The target is an LpdD-like chaperone-like domain-containing protein.

Target sequence: MLFHIHIDTSLIGNDWVFLIRGGRAHIGAVVIAYAHGDKIHCKSLSVPGHREEQLATEMAIYAAHELKQTVTVIMGIHVDHATKQDIQEIIASVHHAMTQEIIRIKAG

Starting nanobody, numbered sequentially along its chain: QLQLVESGGGLVQAGGSLRLSCTASGSTTVMGWFRQGPGKEREFVAYIFTLSGPAYYADSVKGRFTISRDNAKNTLYLQMNSLKSEDTAVYYCAATEQDSPGEQVWGKGTRVTVSS

Predicted complex (target, then binder):
């Protein structure tokens, strides 16, 4: 079952900001990622113990690699009493939504 | 401090296969393989995300190489099939620490030589 994930995108110069939210959204993580040479660097701030930090970090690295620009991801996803399956569906939904945003950005 | 230990390199004939392994000592966000051939710049081969799981490949290896991860063992694999002489290189495991100050950590590399 896919969860409803929404991504708002904004530009700061040539760099991208992605606000990713779902469920009863509260900001759980903020991640900046950028390419330097053949490496992607990142830094995050998060509410401790939240799964959003790792997922947000993965999405920021993904987008920075694909867009070759600095990316910031702000993520807030909360689902009460989420099962292991719910969590996996959320992860898949976030990745799918980010992929669609990256495709849209590259097309336009 | 994250440490990466590679293994599995060696000499193989063209058309053959090898499997590389890389064990990480700690938590990672992304792991991948890079390679450096004789007289060439280091180049991206493949990476995989620890949590979300999708893998990404350089065009030169798509369809021939498969990256995978065993999360329980903190071990990254690269299955290399249909090897060509152009695949001769030192293969480096690289990873991003989950709470690193923003740099990739690199292994020491494992040498792969593909003979004609």
């Amino acid at each position: 079952m896919l969860f409803h994930i929404h991504i708002d995108t904004s530009l700061i110069g040539n760099d991208w900001v992605f606000l990713i939210r779902g469920g009863r959204a509260h900001i759980g993580a903020v991640v900046i990622a950028y390419a330097h040479g053949d490496k992607i660097h990142c830094k995050s701030l998060s509410v401790p113990g939240h799964r959003e930090e790792q997922l947000a970090t993965e999405m920021a690295i993904y987008a920075a690699h694909e867009l070759k620009q600095t990316v910031t991801v702000i993520m807030g996803i909360h689902v009460d009493h989420a099962t292991k399956q719910d969590i996996q569906e959320i992860i898949a939904s976030v990745h799918h939504a980010m992929t669609q945003e990256i495709i849209r950005i590259k097309a336009g | 401090q994250l440490q990466l230990v590679e293994s599995g390199g060696g000499l193989v004939q063209a058309g053959g296969s090898l499997r590389l392994s890389c064990t990480a000592s700690g938590s990672t966000t992304v792991m991948g393989w890079f390679r450096q051939g004789p007289g060439k710049e280091r180049e991206f081969v493949a990476y995989i995300f620890t949590l979300s799981g999708p893998a990404y490949y350089a065009d030169s290896v798509k369809g021939r190489f498969t990256i995978s991860r065993d999360n329980a063992k903190n071990t990254l694999y690269l299955q290399m099939n249909s090897l060509k002489s152009e695949d001769t290189a030192v293969y480096y495991c690289a990873a991003t620490e989950q709470d690193s100050p923003g740099e990739q950590v690199w292994g020491k590399g494992t040498r792969v030589t593909v003979s004609s």

The structures and outcomes described here are all computed predictions, and none has been tested in an experiment.

## Step 1: Gly102 to serine

The first replacement is glycine 102 to serine, in the binder's third complementarity-determining region (CDR3). The starting design cannot be placed reliably on the target, so the glycine has no assignable contacts. When serine is introduced, predicted binding is essentially unchanged. It only grazes the target's Cys42 and Lys43. The start remains the parent sequence, the best design so far and the basis for the next step.

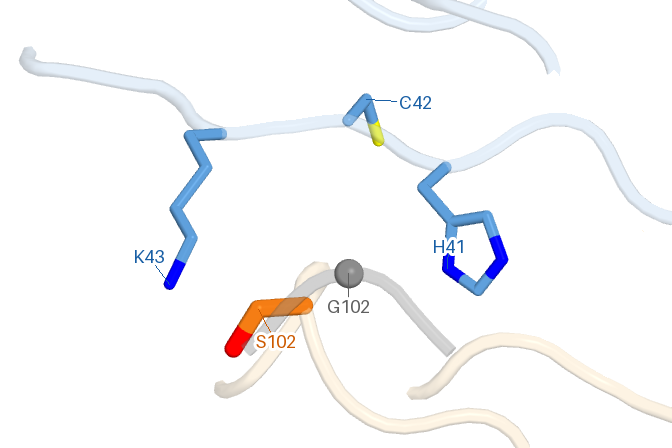
Glycine 102 (gray, the old residue) to serine (orange, the new one), with target His41, Cys42 and Lys43 in blue. In every panel, a dashed line is a polar contact in that particular model; the description keeps to bonds found in a majority of the models.

## Step 2: Tyr47 to aspartate

At the edge of CDR2, tyrosine 47 to aspartate trades an aromatic ring, with no defined partners, for a short acid. The predicted verdict on binding is that it worsens. The variant has no dependable pose either, so contacts cannot explain the loss.

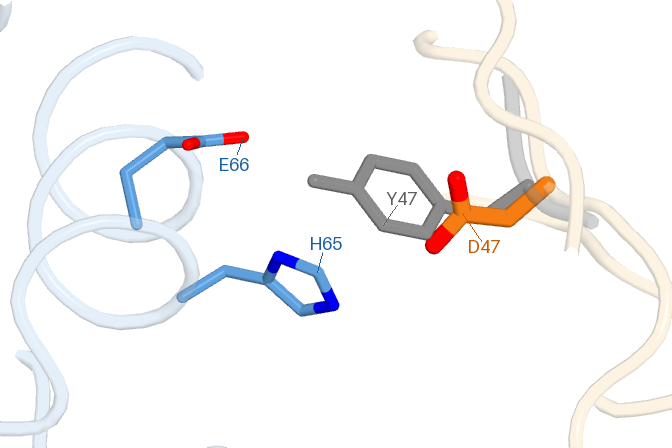
Tyrosine 47 to aspartate, with target His65 and Glu66.

## Step 3: Glu103 to threonine

Glutamate 103 to threonine removes a negative charge from CDR3, again at a residue whose contacts are undefined. In terms of predicted binding, this is neither a gain nor a loss. The binder's placement is still uncertain, and the glutamate stays.

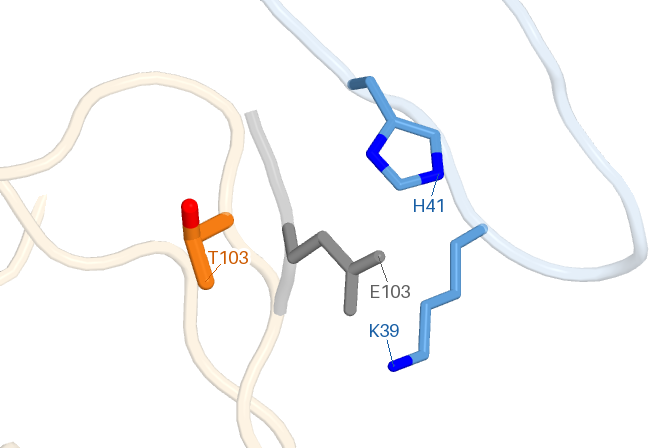
Glutamate 103 to threonine, with target Lys39 and His41.

## Step 4: Phe49 to arginine

Phenylalanine 49 to arginine puts a long, positive side chain into CDR2 in place of a ring with no established contacts. With arginine in place, the binder is predicted to underperform the parent sequence. Neither pose is trustworthy enough to suggest why.

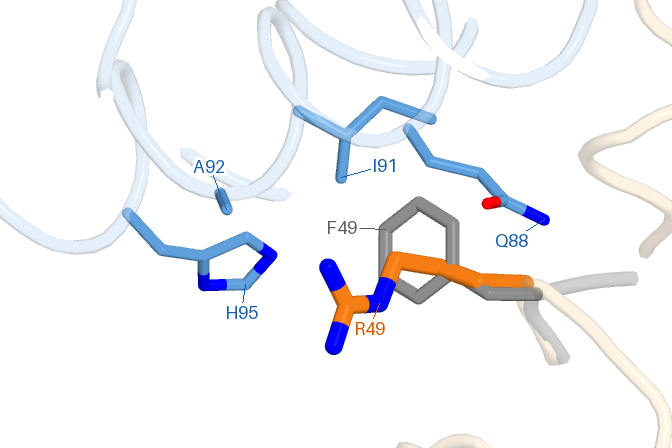
Phenylalanine 49 to arginine, with the old binder laid onto the new pose beside target Gln88, Ile91, Ala92 and His95.

## Step 5: Thr29 to tyrosine

In CDR1, threonine 29 to tyrosine exchanges a small residue of unknown contacts for a ring tipped with a hydroxyl. When it enters the parent sequence, predicted binding improves greatly.

The binder now has a well-defined pose. Its Tyr29 lies against Cys42 on a target strand and Glu53, Gln54, Thr57 and Ile61 on a target helix, and it hydrogen-bonds to Glu53. The ring probably spans a surface that threonine is too short to cover, while the hydroxyl finds an acceptor. This replacement is carried forward.

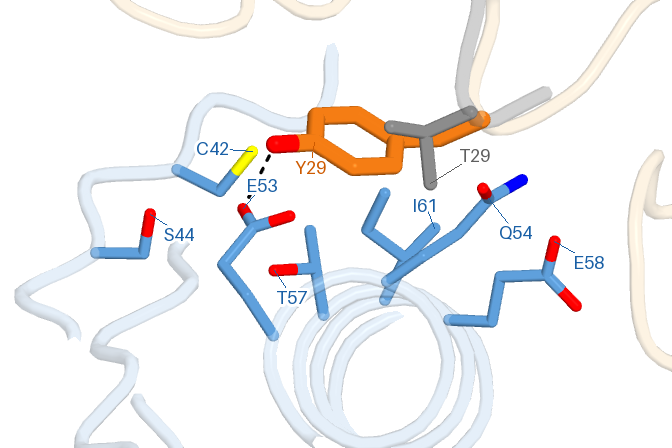
Threonine 29 to tyrosine, with target residues including Cys42, Glu53, Gln54, Thr57 and Ile61.

## Step 6: Thr50 to leucine

Threonine 50 to leucine enlarges a CDR2 residue that only brushes the target's Gln54 and Glu58. The computed verdict is much worse binding, and the variant loses its reliable pose. A bulky hydrophobic group may fit poorly beside these polar residues, which suggests that even a lightly engaged position can have little room to spare.

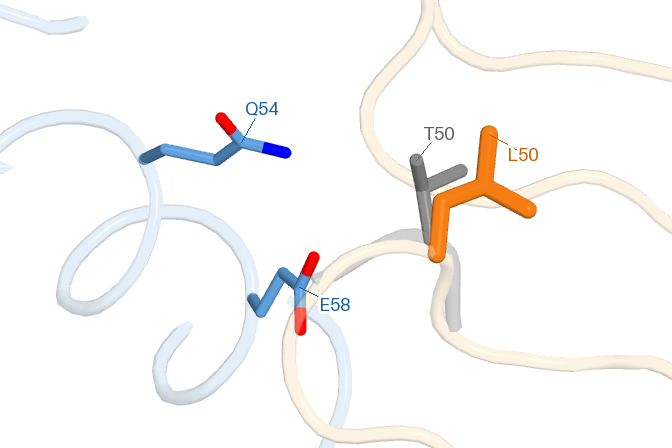
Threonine 50 to leucine, with target Gln54 and Glu58.

## Step 7: Phe49 to serine

Phenylalanine 49 to serine removes a ring that now rests on Glu58, Ile61 and Tyr62 of the target helix. For predicted binding, this is a large setback from the parent sequence. No convincing pose remains. A small polar side chain presumably cannot cover this partly hydrophobic patch, and the earlier loss with arginine suggests that size alone is not enough.

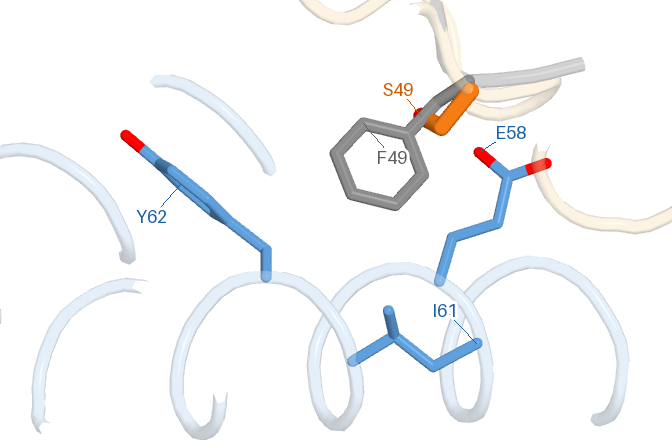
Phenylalanine 49 to serine, with the variant laid onto the earlier pose beside target Glu58, Ile61 and Tyr62.

## Step 8: Asp99 to threonine

Aspartate 99 to threonine neutralizes a CDR3 residue that makes no lasting contact with the target. With threonine in place, the binder is predicted to outbind the parent sequence by a wide margin, and the replacement is kept.

Threonine makes no lasting contact either, and the differences lie elsewhere. Binder Phe44 and Tyr56 now meet target His65 and His95 respectively, and binder Glu103 forms a salt bridge with target Lys39, while binder Gln98 loses its hydrogen bond to target Gln54. The effect seems indirect, perhaps arising from the loop's shape or charge.

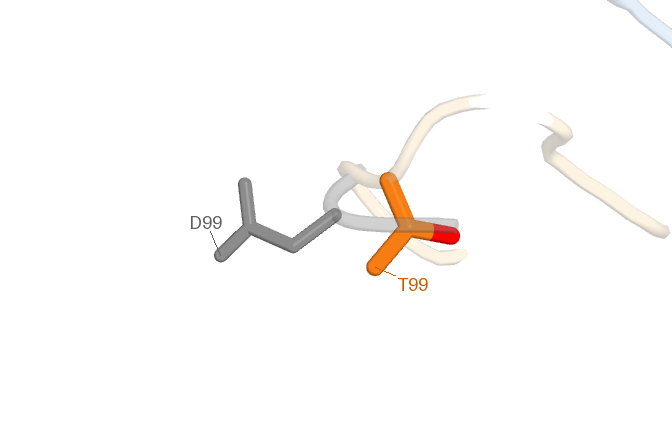
Aspartate 99 to threonine, with no target residue near enough to be drawn.

## Step 9: Tyr29 to valine

Tyrosine 29 to valine shortens a side chain that touches the target's Cys42, Glu53, Gln54, Thr57, Glu58 and Ile61. When valine is introduced, modelled binding is greatly weakened.

Valine reaches only the last three and cannot make the hydrogen bond to target Glu53. CDR3 suffers too, as binder Glu103 loses its salt bridge and binder Gln104 its backbone hydrogen bond with target Ile40. Like the similarly shaped threonine, valine is probably too short to link helix and strand.

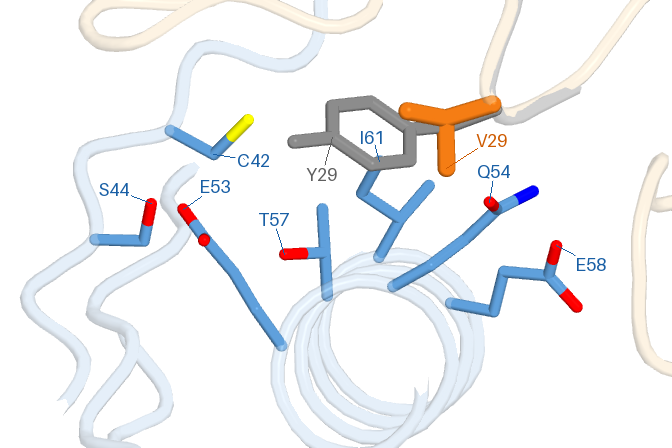
Tyrosine 29 to valine, with target residues including Cys42, Glu53, Thr57, Glu58 and Ile61.

## Step 10: Thr96 to isoleucine

Near the base of CDR3, threonine 96 to isoleucine alters a residue lying against the target's Ile61. The prediction here is improved binding.

Isoleucine keeps that contact and adds target Ile40, so a larger, wholly nonpolar side chain seems to suit the space by these two hydrophobic residues. Binder Gln104 also gains a hydrogen bond to the backbone of target Ile40, and binder Trp106 settles against target Asp38 and Lys39. The replacement joins the parent sequence.

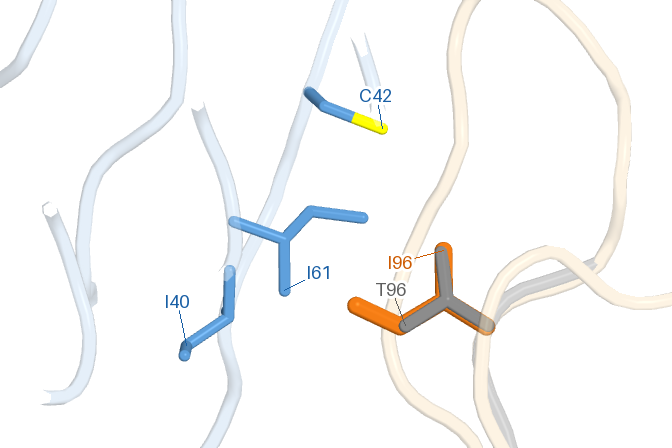
Threonine 96 to isoleucine, with target Ile40, Cys42 and Ile61.

## Step 11: Leu51 to glutamate

Leucine 51 to glutamate adds a charge to CDR2. The leucine nestles among the target's Gln54, Leu55 and Ile91, and its backbone hydrogen-bonds to target Glu58. In terms of predicted binding, the replacement is a move backward.

Glutamate keeps most of these contacts but trades packing against target Leu55 for a hydrogen bond to its backbone. It also brings a negative charge close to target Glu58. Repulsion and poorer hydrophobic contact likely outweigh the added bond.

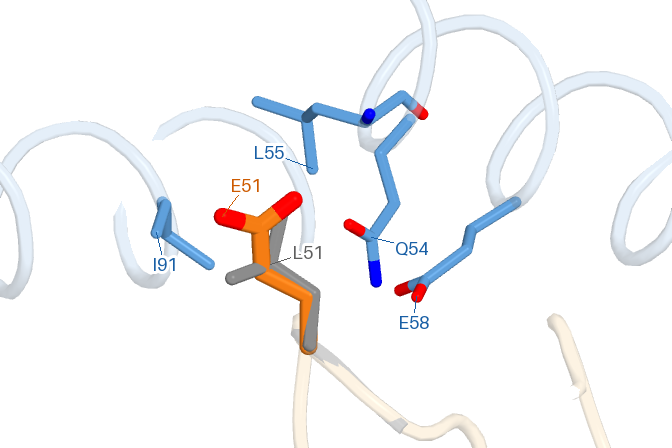
Leucine 51 to glutamate, with target Gln54, Leu55, Glu58 and Ile91.

## Step 12: Thr50 to alanine

Threonine 50 to alanine trims the residue that skims the target's Gln54 and Glu58. With alanine in place, the binder is expected to match the parent sequence, which is retained. The alanine backbone hydrogen-bonds to target Glu58, while binder Tyr29 loses contact with target Cys42. Taken with the leucine result, this suggests that the position tolerates shrinking far better than added bulk.

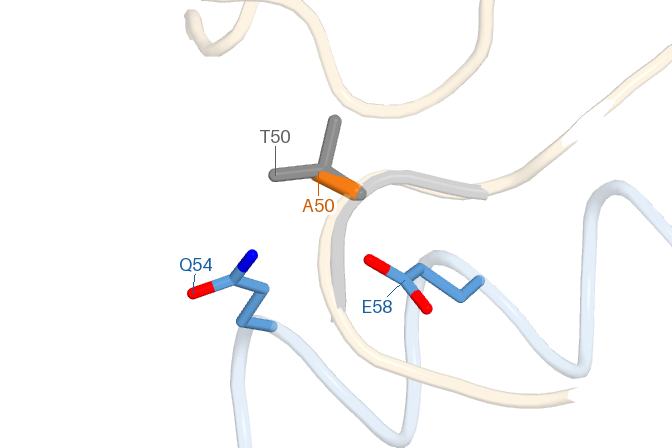
Threonine 50 to alanine, with target Gln54 and Glu58.

## Step 13: Pro54 to alanine

Proline 54 to alanine removes a rigid CDR2 ring that leans on His95, in another helical stretch of the target. When alanine is introduced, computed binding stays about the same. The His95 contact survives, and the backbone of binder Thr50 gains a hydrogen bond to target Glu58. Proline's rigidity appears dispensable, but the parent sequence is unchanged.

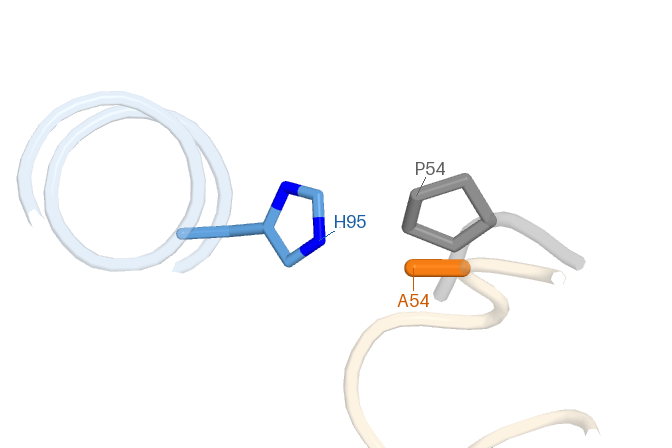
Proline 54 to alanine, with target His95.

## Step 14: Pro54 to serine

Proline 54 to serine places a hydroxyl at the same contact with target His95. The verdict on predicted binding is that it holds steady, so proline stays.

Serine both touches the histidine and hydrogen-bonds to it. Binder Thr50 again gains its backbone bond to target Glu58, while binder Trp106 loses contact with target Lys39. The new bonds may bring little because polar groups must give up bonds to water to form them.

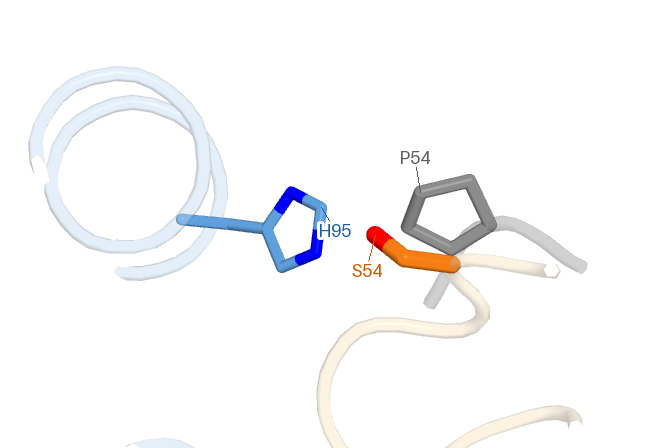
Proline 54 to serine, with target His95.

## Step 15: Gln98 to aspartate

Glutamine 98 to aspartate puts a shorter, acidic residue at a CDR3 position that scarcely reaches the target's Gln54. For modelled binding, this is neither an advance nor a retreat, and it is not carried forward. Aspartate has no persistent partner, and binder Tyr29 loses its packing against target Glu53. The glutamine probably contributes little in this pose.

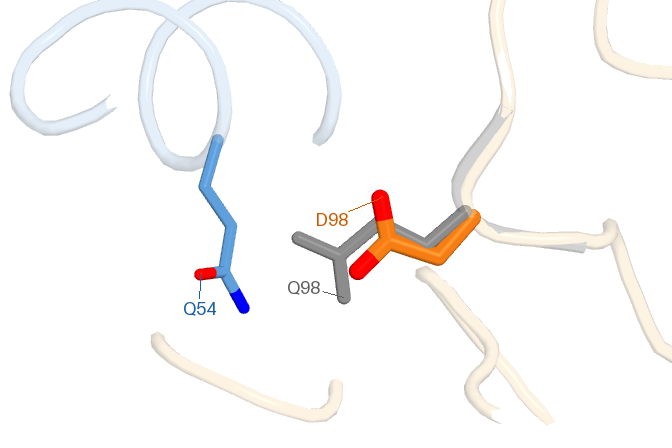
Glutamine 98 to aspartate, with target Gln54.

## Step 16: Tyr29 to tryptophan

Tyrosine 29 to tryptophan enlarges the ring that spans the target's Cys42 and the neighboring helix and hydrogen-bonds to its Glu53. With tryptophan in place, predicted binding falls short of the parent sequence.

The new ring still covers target Glu53, Gln54, Thr57 and Ile61, but misses Cys42, Glu58 and the hydrogen bond. Elsewhere, binder Thr50 gains its backbone bond and binder Trp106 leaves target Lys39. Since both smaller and larger residues do worse, tyrosine's particular shape and hydroxyl seem to matter.

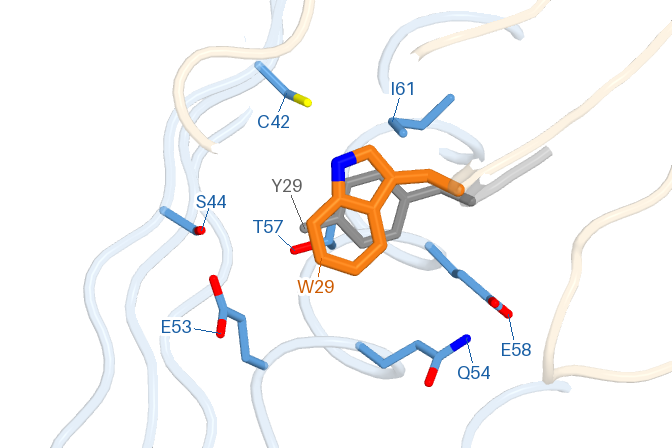
Tyrosine 29 to tryptophan, with target residues including Cys42, Glu53, Gln54, Thr57 and Ile61.

## Step 17: Tyr47 to valine

Tyrosine 47 to valine removes a ring that now lies against the target's His65 and hydrogen-bonds to both His65 and Glu66. When valine is introduced, predicted binding weakens sharply. It makes no sustained contact with the target. Aspartate also did worse here, in the starting design, so the position probably needs tyrosine's reach to deliver a polar group to the helix.

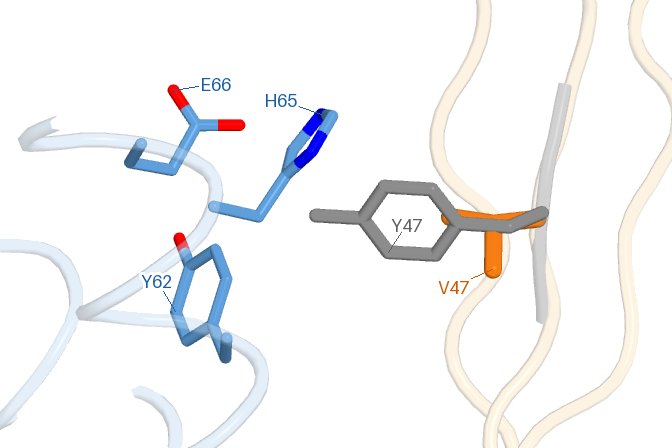
Tyrosine 47 to valine, with target Tyr62, His65 and Glu66.

## Step 18: Gly102 to alanine

Glycine 102 to alanine adds a methyl group where the CDR3 backbone now hydrogen-bonds to the backbone of target Cys42. The computed verdict is steady binding, and glycine is retained.

The backbone bond persists, as might be expected of a contact that needs no side chain. Binder Thr50 and Glu103 gain hydrogen bonds to target Glu58 and His41 respectively, while binder Tyr29 and Glu103 lose packing against target Cys42 and Lys39. These shifts may roughly cancel.

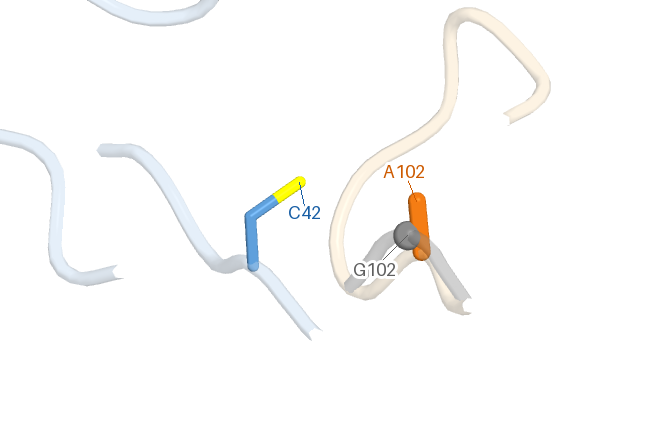
Glycine 102 to alanine, with target Cys42.

## Step 19: Gln104 to tyrosine

Glutamine 104 to tyrosine changes a CDR3 residue that lies along the target's Lys39 and Ile40, bonding to the Ile40 backbone through both its own backbone and its side chain. In terms of predicted binding, this is a loss relative to the parent sequence.

Tyrosine keeps only the Lys39 contact. Binder Ser100 also loses its hydrogen bond to the backbone of target Ser44, and binder Tyr29 and Glu103 lose packing against target Cys42 and Lys39. The ring probably disturbs the fit of CDR3 along the strand.

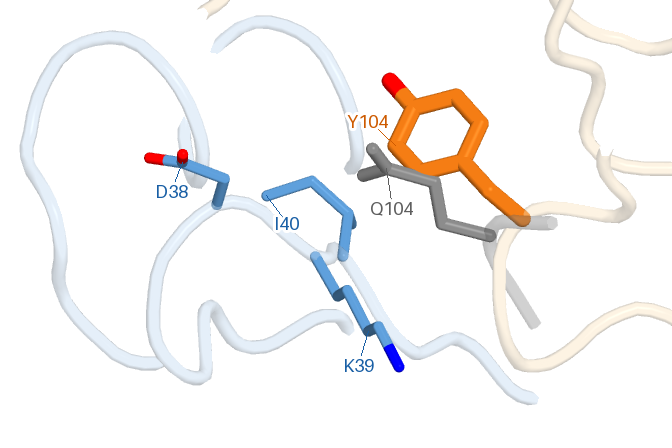
Glutamine 104 to tyrosine, with target Asp38, Lys39 and Ile40.

## What this target wants

The best design carries threonine 29 to tyrosine, threonine 96 to isoleucine and aspartate 99 to threonine. It has a confidently modelled interface and is predicted to bind far better than the start.

Final sequence: QLQLVESGGGLVQAGGSLRLSCTASGSTYVMGWFRQGPGKEREFVAYIFTLSGPAYYADSVKGRFTISRDNAKNTLYLQMNSLKSEDTAVYYCAAIEQTSPGEQVWGKGTRVTVSS

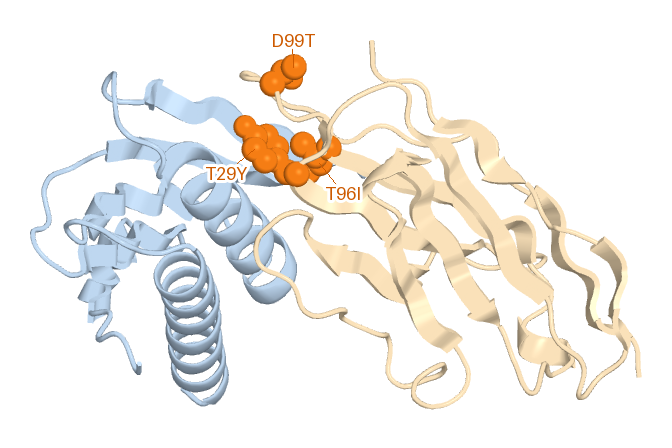
The final complex, with the target in pale blue, the binder in pale orange and the side chains that differ from the start as orange spheres.

The predictions favor three aromatic binder residues along the target helix that runs through Glu53 to Glu66: tyrosine at 29, phenylalanine at 49 and tyrosine at 47. They also favor nonpolar side chains at the hydrophobic patches, with leucine at 51 against target Leu55 and Ile91, and isoleucine at 96 against target Ile40 and Ile61. Binder Ser52 hydrogen-bonds to target Glu58, and binder Tyr56 to target Tyr62 and His95, though neither position is varied here.

Along the target strand, the favored CDR3 makes backbone hydrogen bonds from Gly102 and Gln104 and pairs its Glu103 with target Lys39. Threonine is preferred to aspartate at 99, apparently for indirect reasons. Binder positions 50, 54, 98 and 102 accept the small residues tried, without a predicted gain.

On the binder, the predictions argue against shrinking any of the three aromatic anchors, and against tryptophan at 29, arginine at 49, leucine at 50, tyrosine at 104 or an acid at 51 beside target Glu58.